Scientist: The target is a polymerase nucleotidyl transferase domain-containing protein from the TACK group: MSQPGIPTHGHLYLHTSTIAGMMKMLWESRWRLLSLLREKLKEILNGTSAWDLAEPLKSFLKSLIEELKPLKIIISASLAKRRFVRGLSDIDILIVVDHDVPRDKRFMLTSLDDVDVEVTVVSKKELEKALEESRGFYVEAIKYGAVILAPNTPAG

The starting design, a 93-residue minibinder, is: MKITERQAEKILYKLERLMERFPDISPKDIIVFKDMINDLIEALKIKDPEKIRKGIKEILEKYKDKFEDLDLFKRIKKYVNRFLKKLKEKDKQ

Computed backbone of the complex, before any changes:
Amino acid sequence: MSQPGIPTHGHLYLHTSTIAGMMKMLWESRWRLLSLLREKLKEILNGTSAWDLAEPLKSFLKSLIEELKPLKIIISASLAKRRFVRGLSDIDILIVVDHDVPRDKRFMLTSLDDVDVEVTVVSKKELEKALEESRGFYVEAIKYGAVILAPNTPAG
Amino acid sequence: MKITERQAEKILYKLERLMERFPDISPKDIIVFKDMINDLIEALKIKDPEKIRKGIKEILEKYKDKFEDLDLFKRIKKYVNRFLKKLKEKDKQ
């Protein structure tokens, strides 16, 4: 009778250790995403009048990531350029997905404390078309926005 | 309640940015939007705070049946109502 615990054995533990390994890998990937999100938000918000919104914004973005499975998330140029003015500035978020977006899910308007948060959801194809047409909102977001989530983004 | 020129410019700017983002807006709805914006500009010049709120609500009622795209108008109404809510909350401070 071999020792219980960590050492794996042939057939009895192979299937369960593979499942447990997959579950741990999924959990660690989610934790890593949240950690990267927290660090990016801290970089953007520290030193601005919106510093206290880091955690509410993280929680809001976490729910959007779970719901939409986005390819990319870009946050407004005023925050990225550190020109945010509490009470006057809004937080604009552009979310890029790899699937069609129904019209009733393209725009969200909510608030975090006293700051309006506007979300625009577009497919990758719609974004490409908008950029080809030089539509100002999308051009500004790509050129000056802060990318907080992107495909195959290395840490940092 | 008194509205600053900066706050009035902000809501008008936000509505124009919405038109940049909203897909497939018909030429008729562009014209209707411009007419509505002109009415909003005039309403925002009034100094009486109760008349401002009433005038803006009347504009929303005037235009509710003139837009072909009801989702577009619904979104415009949400922005305007949020602006009205902020004006009311500031007045209470």

Where do they meet?

Colleague: Every structure and outcome here is computed, with nothing measured in a lab. The binder's first and fourth helices and a loop lie against target strands bearing hydrophobic Phe107 and Leu109. The target also offers acidic Asp90, Asp116 and Glu118, and basic Arg103 and Arg135. Each design is made from and compared with the incumbent, the best so far.

Scientist: What does R21W, in the first helix, do to binding strength?

Colleague: Predicted strength decreases. Binder Arg21 lies against target Phe107 and Phe137, pairs with Glu118 and hydrogen-bonds to Thr120. The variant cannot be placed reliably, perhaps because tryptophan lacks arginine's charged tip.

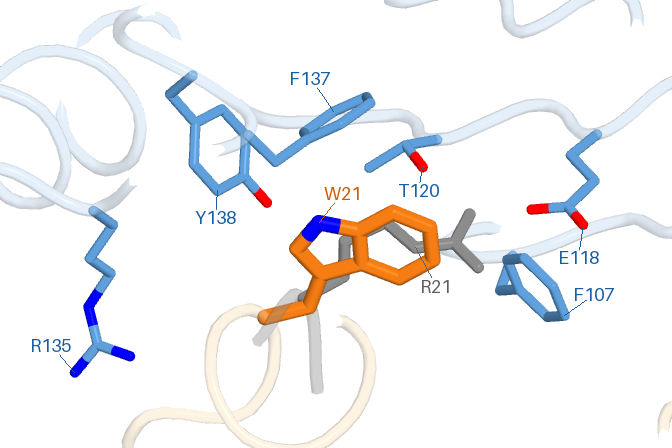
R21W near target Phe107, Glu118 and Thr120, with the old side chain gray, the new one orange and target residues blue. The close-ups each come from a single predicted structure, whose polar contacts are dashed; some don't hold up in repeat predictions, and the text doesn't count them.

Scientist: Does F22Y, in the loop, compromise recognition?

Colleague: No, predicted recognition is about the same, so the incumbent stays. Either ring rests on target Arg103 and Phe107. New contacts, including a backbone hydrogen bond to target Arg135, bring no clear benefit.

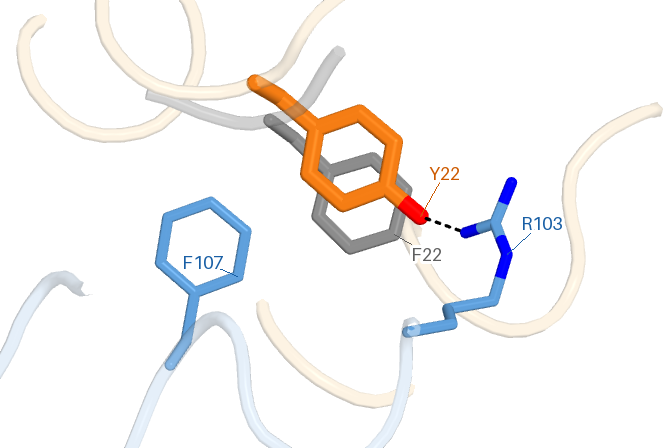
F22Y beside target Arg103 and Phe107.

Scientist: Can K86E, in the fourth helix, out-bind the incumbent?

Colleague: No, it is predicted to fall short. Binder Lys86 forms a salt bridge with target Asp116, which glutamate would probably repel. No dependable binding arrangement emerges.

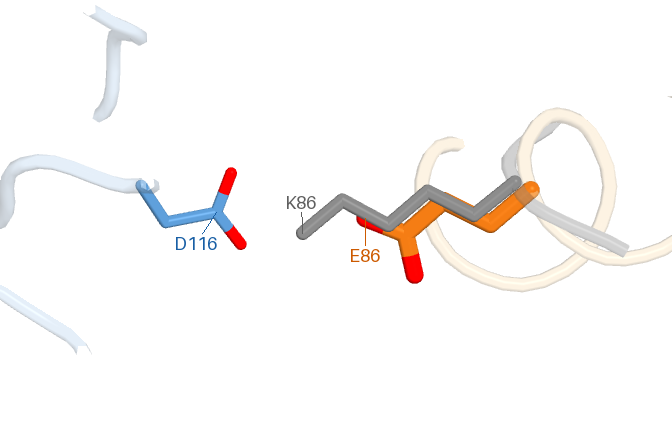
K86E laid onto the incumbent's pose, near target Asp116.

Scientist: How does K14E, in the first helix, affect binding?

Colleague: Modelled binding weakens. Binder Lys14 bridges target Asp90, Asp116 and Glu118. The variant's placement is uncertain, but another negative charge would presumably be unwelcome among those acids.

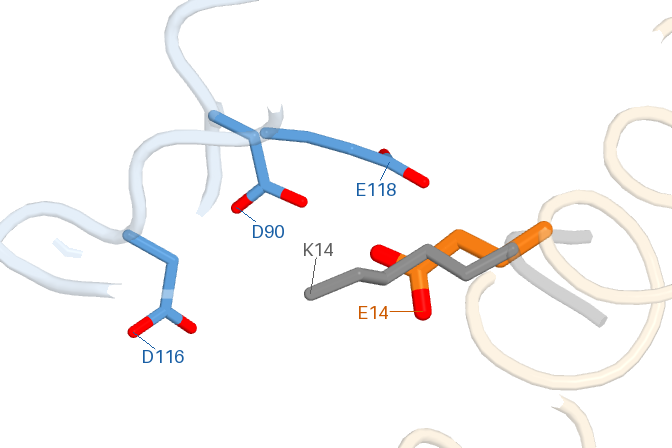
K14E with target Asp90, Asp116 and Glu118.

Scientist: Do Y13R and E20D, both in that helix, compromise recognition?

Colleague: No, predicted recognition improves, making this the incumbent. Binder position 13 has no lasting target contact before or after, and Asp20 keeps glutamate's hydrogen bonds to target Arg135 and Phe137. Elsewhere, binder Arg17 gains a salt bridge to target Asp92, and the binder backbone gains hydrogen bonds to target Tyr138 and Arg135. These may help, but neither mutation can be credited alone.

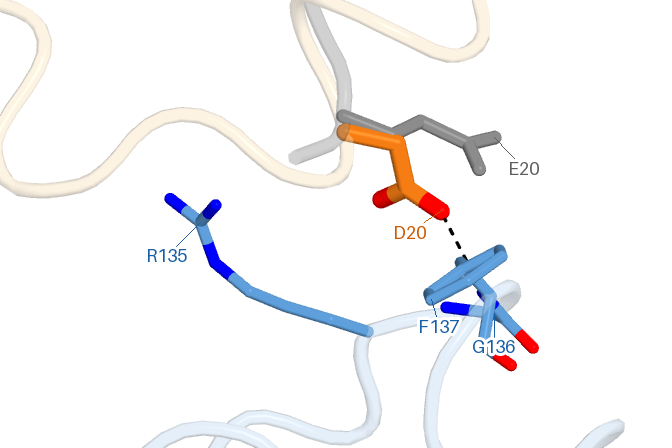
E20D beside target Arg135, Gly136 and Phe137.

Scientist: Can R21W with the loop mutation P23S out-bind this incumbent?

Colleague: No, its computed binding falls short. Binder Trp21 reaches target Arg106 and Phe107 but gives up arginine's bonds to Glu118 and Thr120. Binder Pro23 rests on target Arg106 and Phe107, whereas serine only grazes Arg135. Either loss could matter.

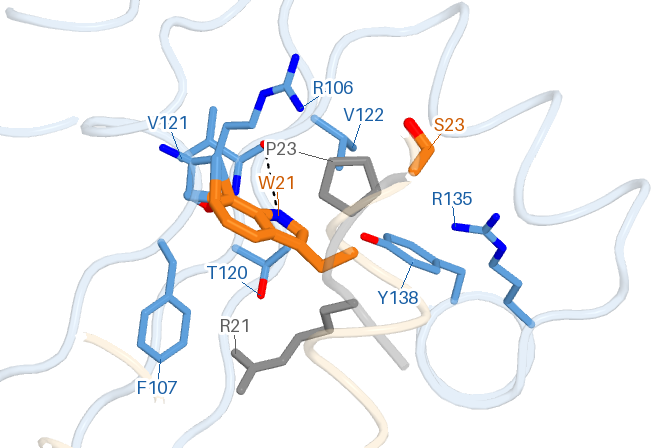
R21W and P23S near target Arg106, Phe107, Thr120 and Arg135.

Scientist: What is the impact of F22W?

Colleague: Predicted strength is essentially unaffected, and phenylalanine stays. Tryptophan keeps the contact with target Phe107 but drops those with Arg103 and Arg135, suggesting that this loop position tolerates different aromatic rings.

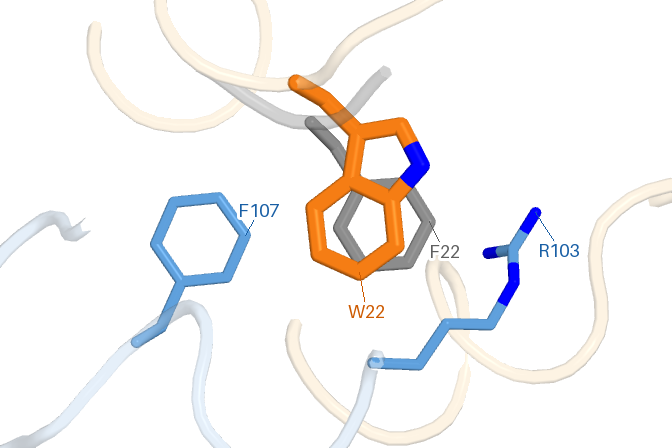
F22W with target Arg103 and Phe107.

Scientist: Does D20F with F22Y compromise recognition?

Colleague: Yes, predicted recognition suffers. Binder Phe20 loses aspartate's hydrogen bond to the backbone of target Phe137, while binder Tyr22 keeps the ring packing and hydrogen-bonds to target Arg103 instead of Arg135. F22Y alone ties on the starting design, so suspicion falls on D20F, though it is not isolated.

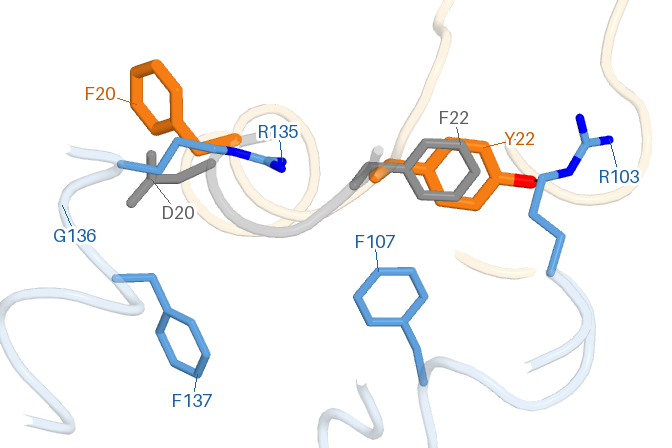
D20F and F22Y near target Arg103, Phe107, Arg135 and Phe137.

Scientist: Can P23E with D71W, in the fourth helix, out-bind the incumbent?

Colleague: No, it is expected to bind less well. Binder Glu23 trades proline's packing for a salt bridge with target Lys129, but approaches the like-charged Glu126. Binder Trp71 lies against target Arg103 and Asp104, without aspartate's salt bridge to Arg103. Both changes may contribute.

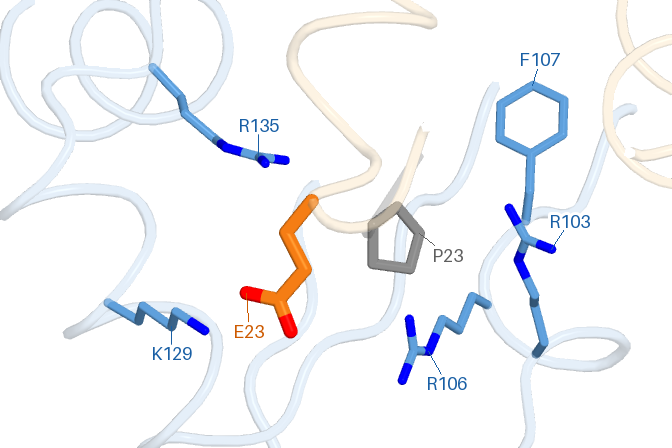
P23E among target Arg106, Phe107 and Lys129.

Scientist: What does P23Q do on its own?

Colleague: Predicted strength drops sharply, and no trustworthy pose remains. Besides touching target Arg106 and Phe107, proline restricts the binder's backbone, so it may hold the loop in a useful shape.

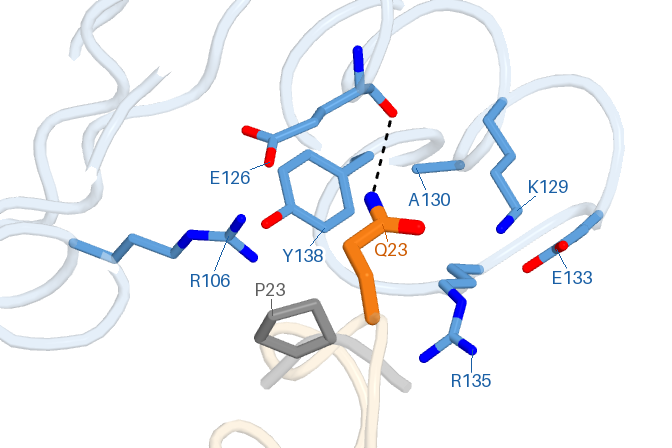
P23Q with target Arg106, Glu126, Lys129 and Arg135.

Scientist: Does R17N, in the first helix, with P23D compromise recognition?

Colleague: Yes, severely, in the prediction. The pair removes the arginine that bridges to target Asp92 and the proline that meets target Arg106 and Phe107. The resulting complex is too uncertain to interpret, though the outcome fits the other proline replacements.

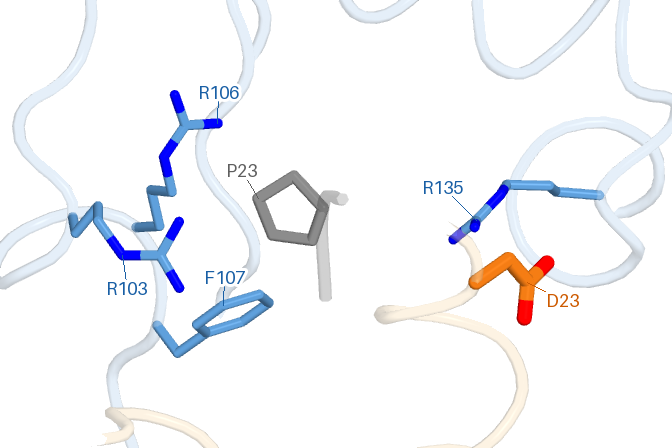
P23D laid onto the incumbent's pose, near target Arg106 and Phe107.

Scientist: Can R75H, in the fourth helix, out-bind the incumbent?

Colleague: Yes, it is predicted to, and it takes over. Arginine hydrogen-bonds to the target backbone at Asp104 and Phe107. Histidine bonds to it at Arg103 instead, stays against Phe107 and leans on Asp104. Binder Leu18 also reaches target Phe107, so the compact ring may allow a closer fit, despite salt bridges lost elsewhere.

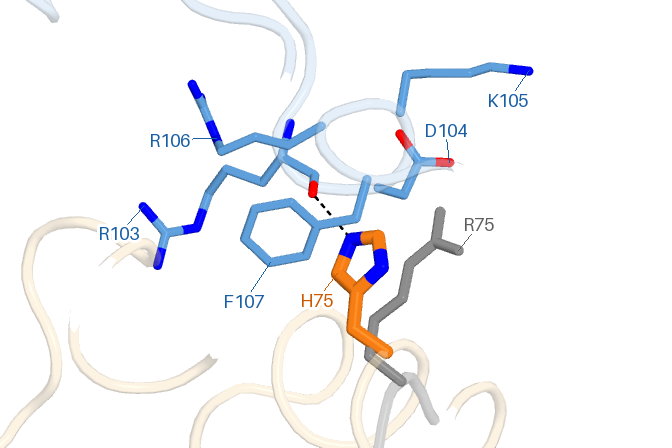
R75H beside target Arg103, Asp104 and Phe107.

Scientist: How do the loop mutations F22Y and D24L affect binding?

Colleague: Computed strength decreases. Binder Asp24 pairs with target Lys129, whereas leucine merely brushes target Arg106 and Glu126. Binder Tyr22 stays on target Phe107 but leaves Arg103. The missing charge pair is a plausible cause, though D24L is not tested alone.

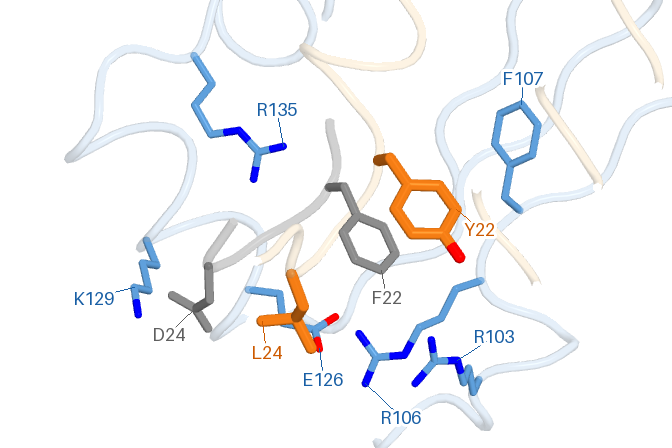
F22Y and D24L near target Arg103, Phe107, Glu126 and Lys129.

Scientist: Do D71I and R82F, both in the fourth helix, compromise recognition?

Colleague: No, modelled recognition improves, and both are carried forward. Binder Asp71, no longer salt-bridged to target Arg103, sits near the like-charged Asp104. Isoleucine touches both without that repulsion. Binder Phe82 exchanges arginine's polar bonds to target Ser111 and Asp116 for packing against Leu109, Thr110 and Asp116, while binder Lys10 gains a bridge to that aspartate. Relieved repulsion, hydrophobic packing or both could explain the gain.

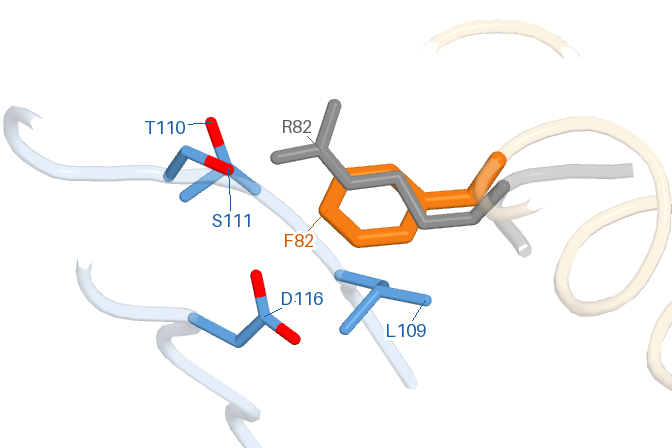
R82F with target Leu109, Thr110, Ser111 and Asp116.

Scientist: Can R6K and I31K, in the first and second helices, out-bind that design?

Colleague: No, the prediction is roughly a tie, so neither is kept. Binder Arg6 rests on target Leu88, which lysine only skims. Position 31 makes no persistent target contact with either side chain.

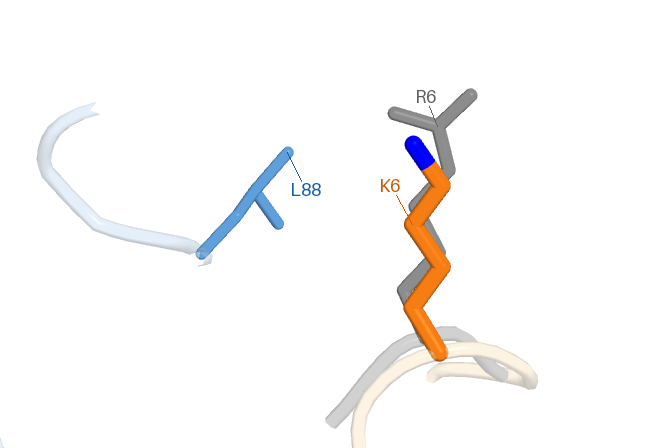
R6K beside target Leu88.

Scientist: Which design is best overall?

Colleague: The one carrying Y13R, E20D, D71I, R75H and R82F. Its interface is confidently modelled, and its predicted binding is far better than the starting design's. Its sequence is: MKITERQAEKILRKLERLMDRFPDISPKDIIVFKDMINDLIEALKIKDPEKIRKGIKEILEKYKDKFEDLILFKHIKKYVNFFLKKLKEKDKQ

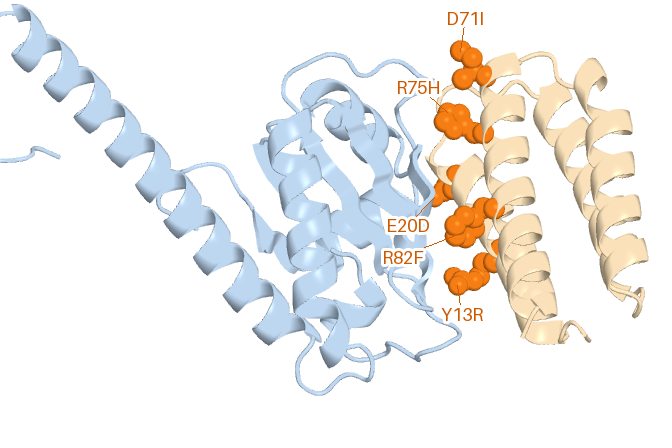
The final complex, with the target pale blue, the binder pale orange and side chains that differ from the start as orange spheres.

Scientist: So what does this target want from a binder?

Colleague: The predictions favor positive side chains facing the target's acids. The evidence is clearest for binder Lys14, Arg21 and Lys86, with Lys10 and Arg17 making similar bridges. Around the binder's loop, they favor proline at 23, an aromatic ring at 22 and, less certainly, aspartates at 20 and 24. Along the fourth helix, they favor His75 against target Phe107 and, as a pair, binder Ile71 near target Asp104 and binder Phe82 on target Leu109.

They argue against replacing binder Pro23, reversing the charge at 14 or 86, or putting tryptophan at 21, and probably against hydrophobic residues at 20 or 24.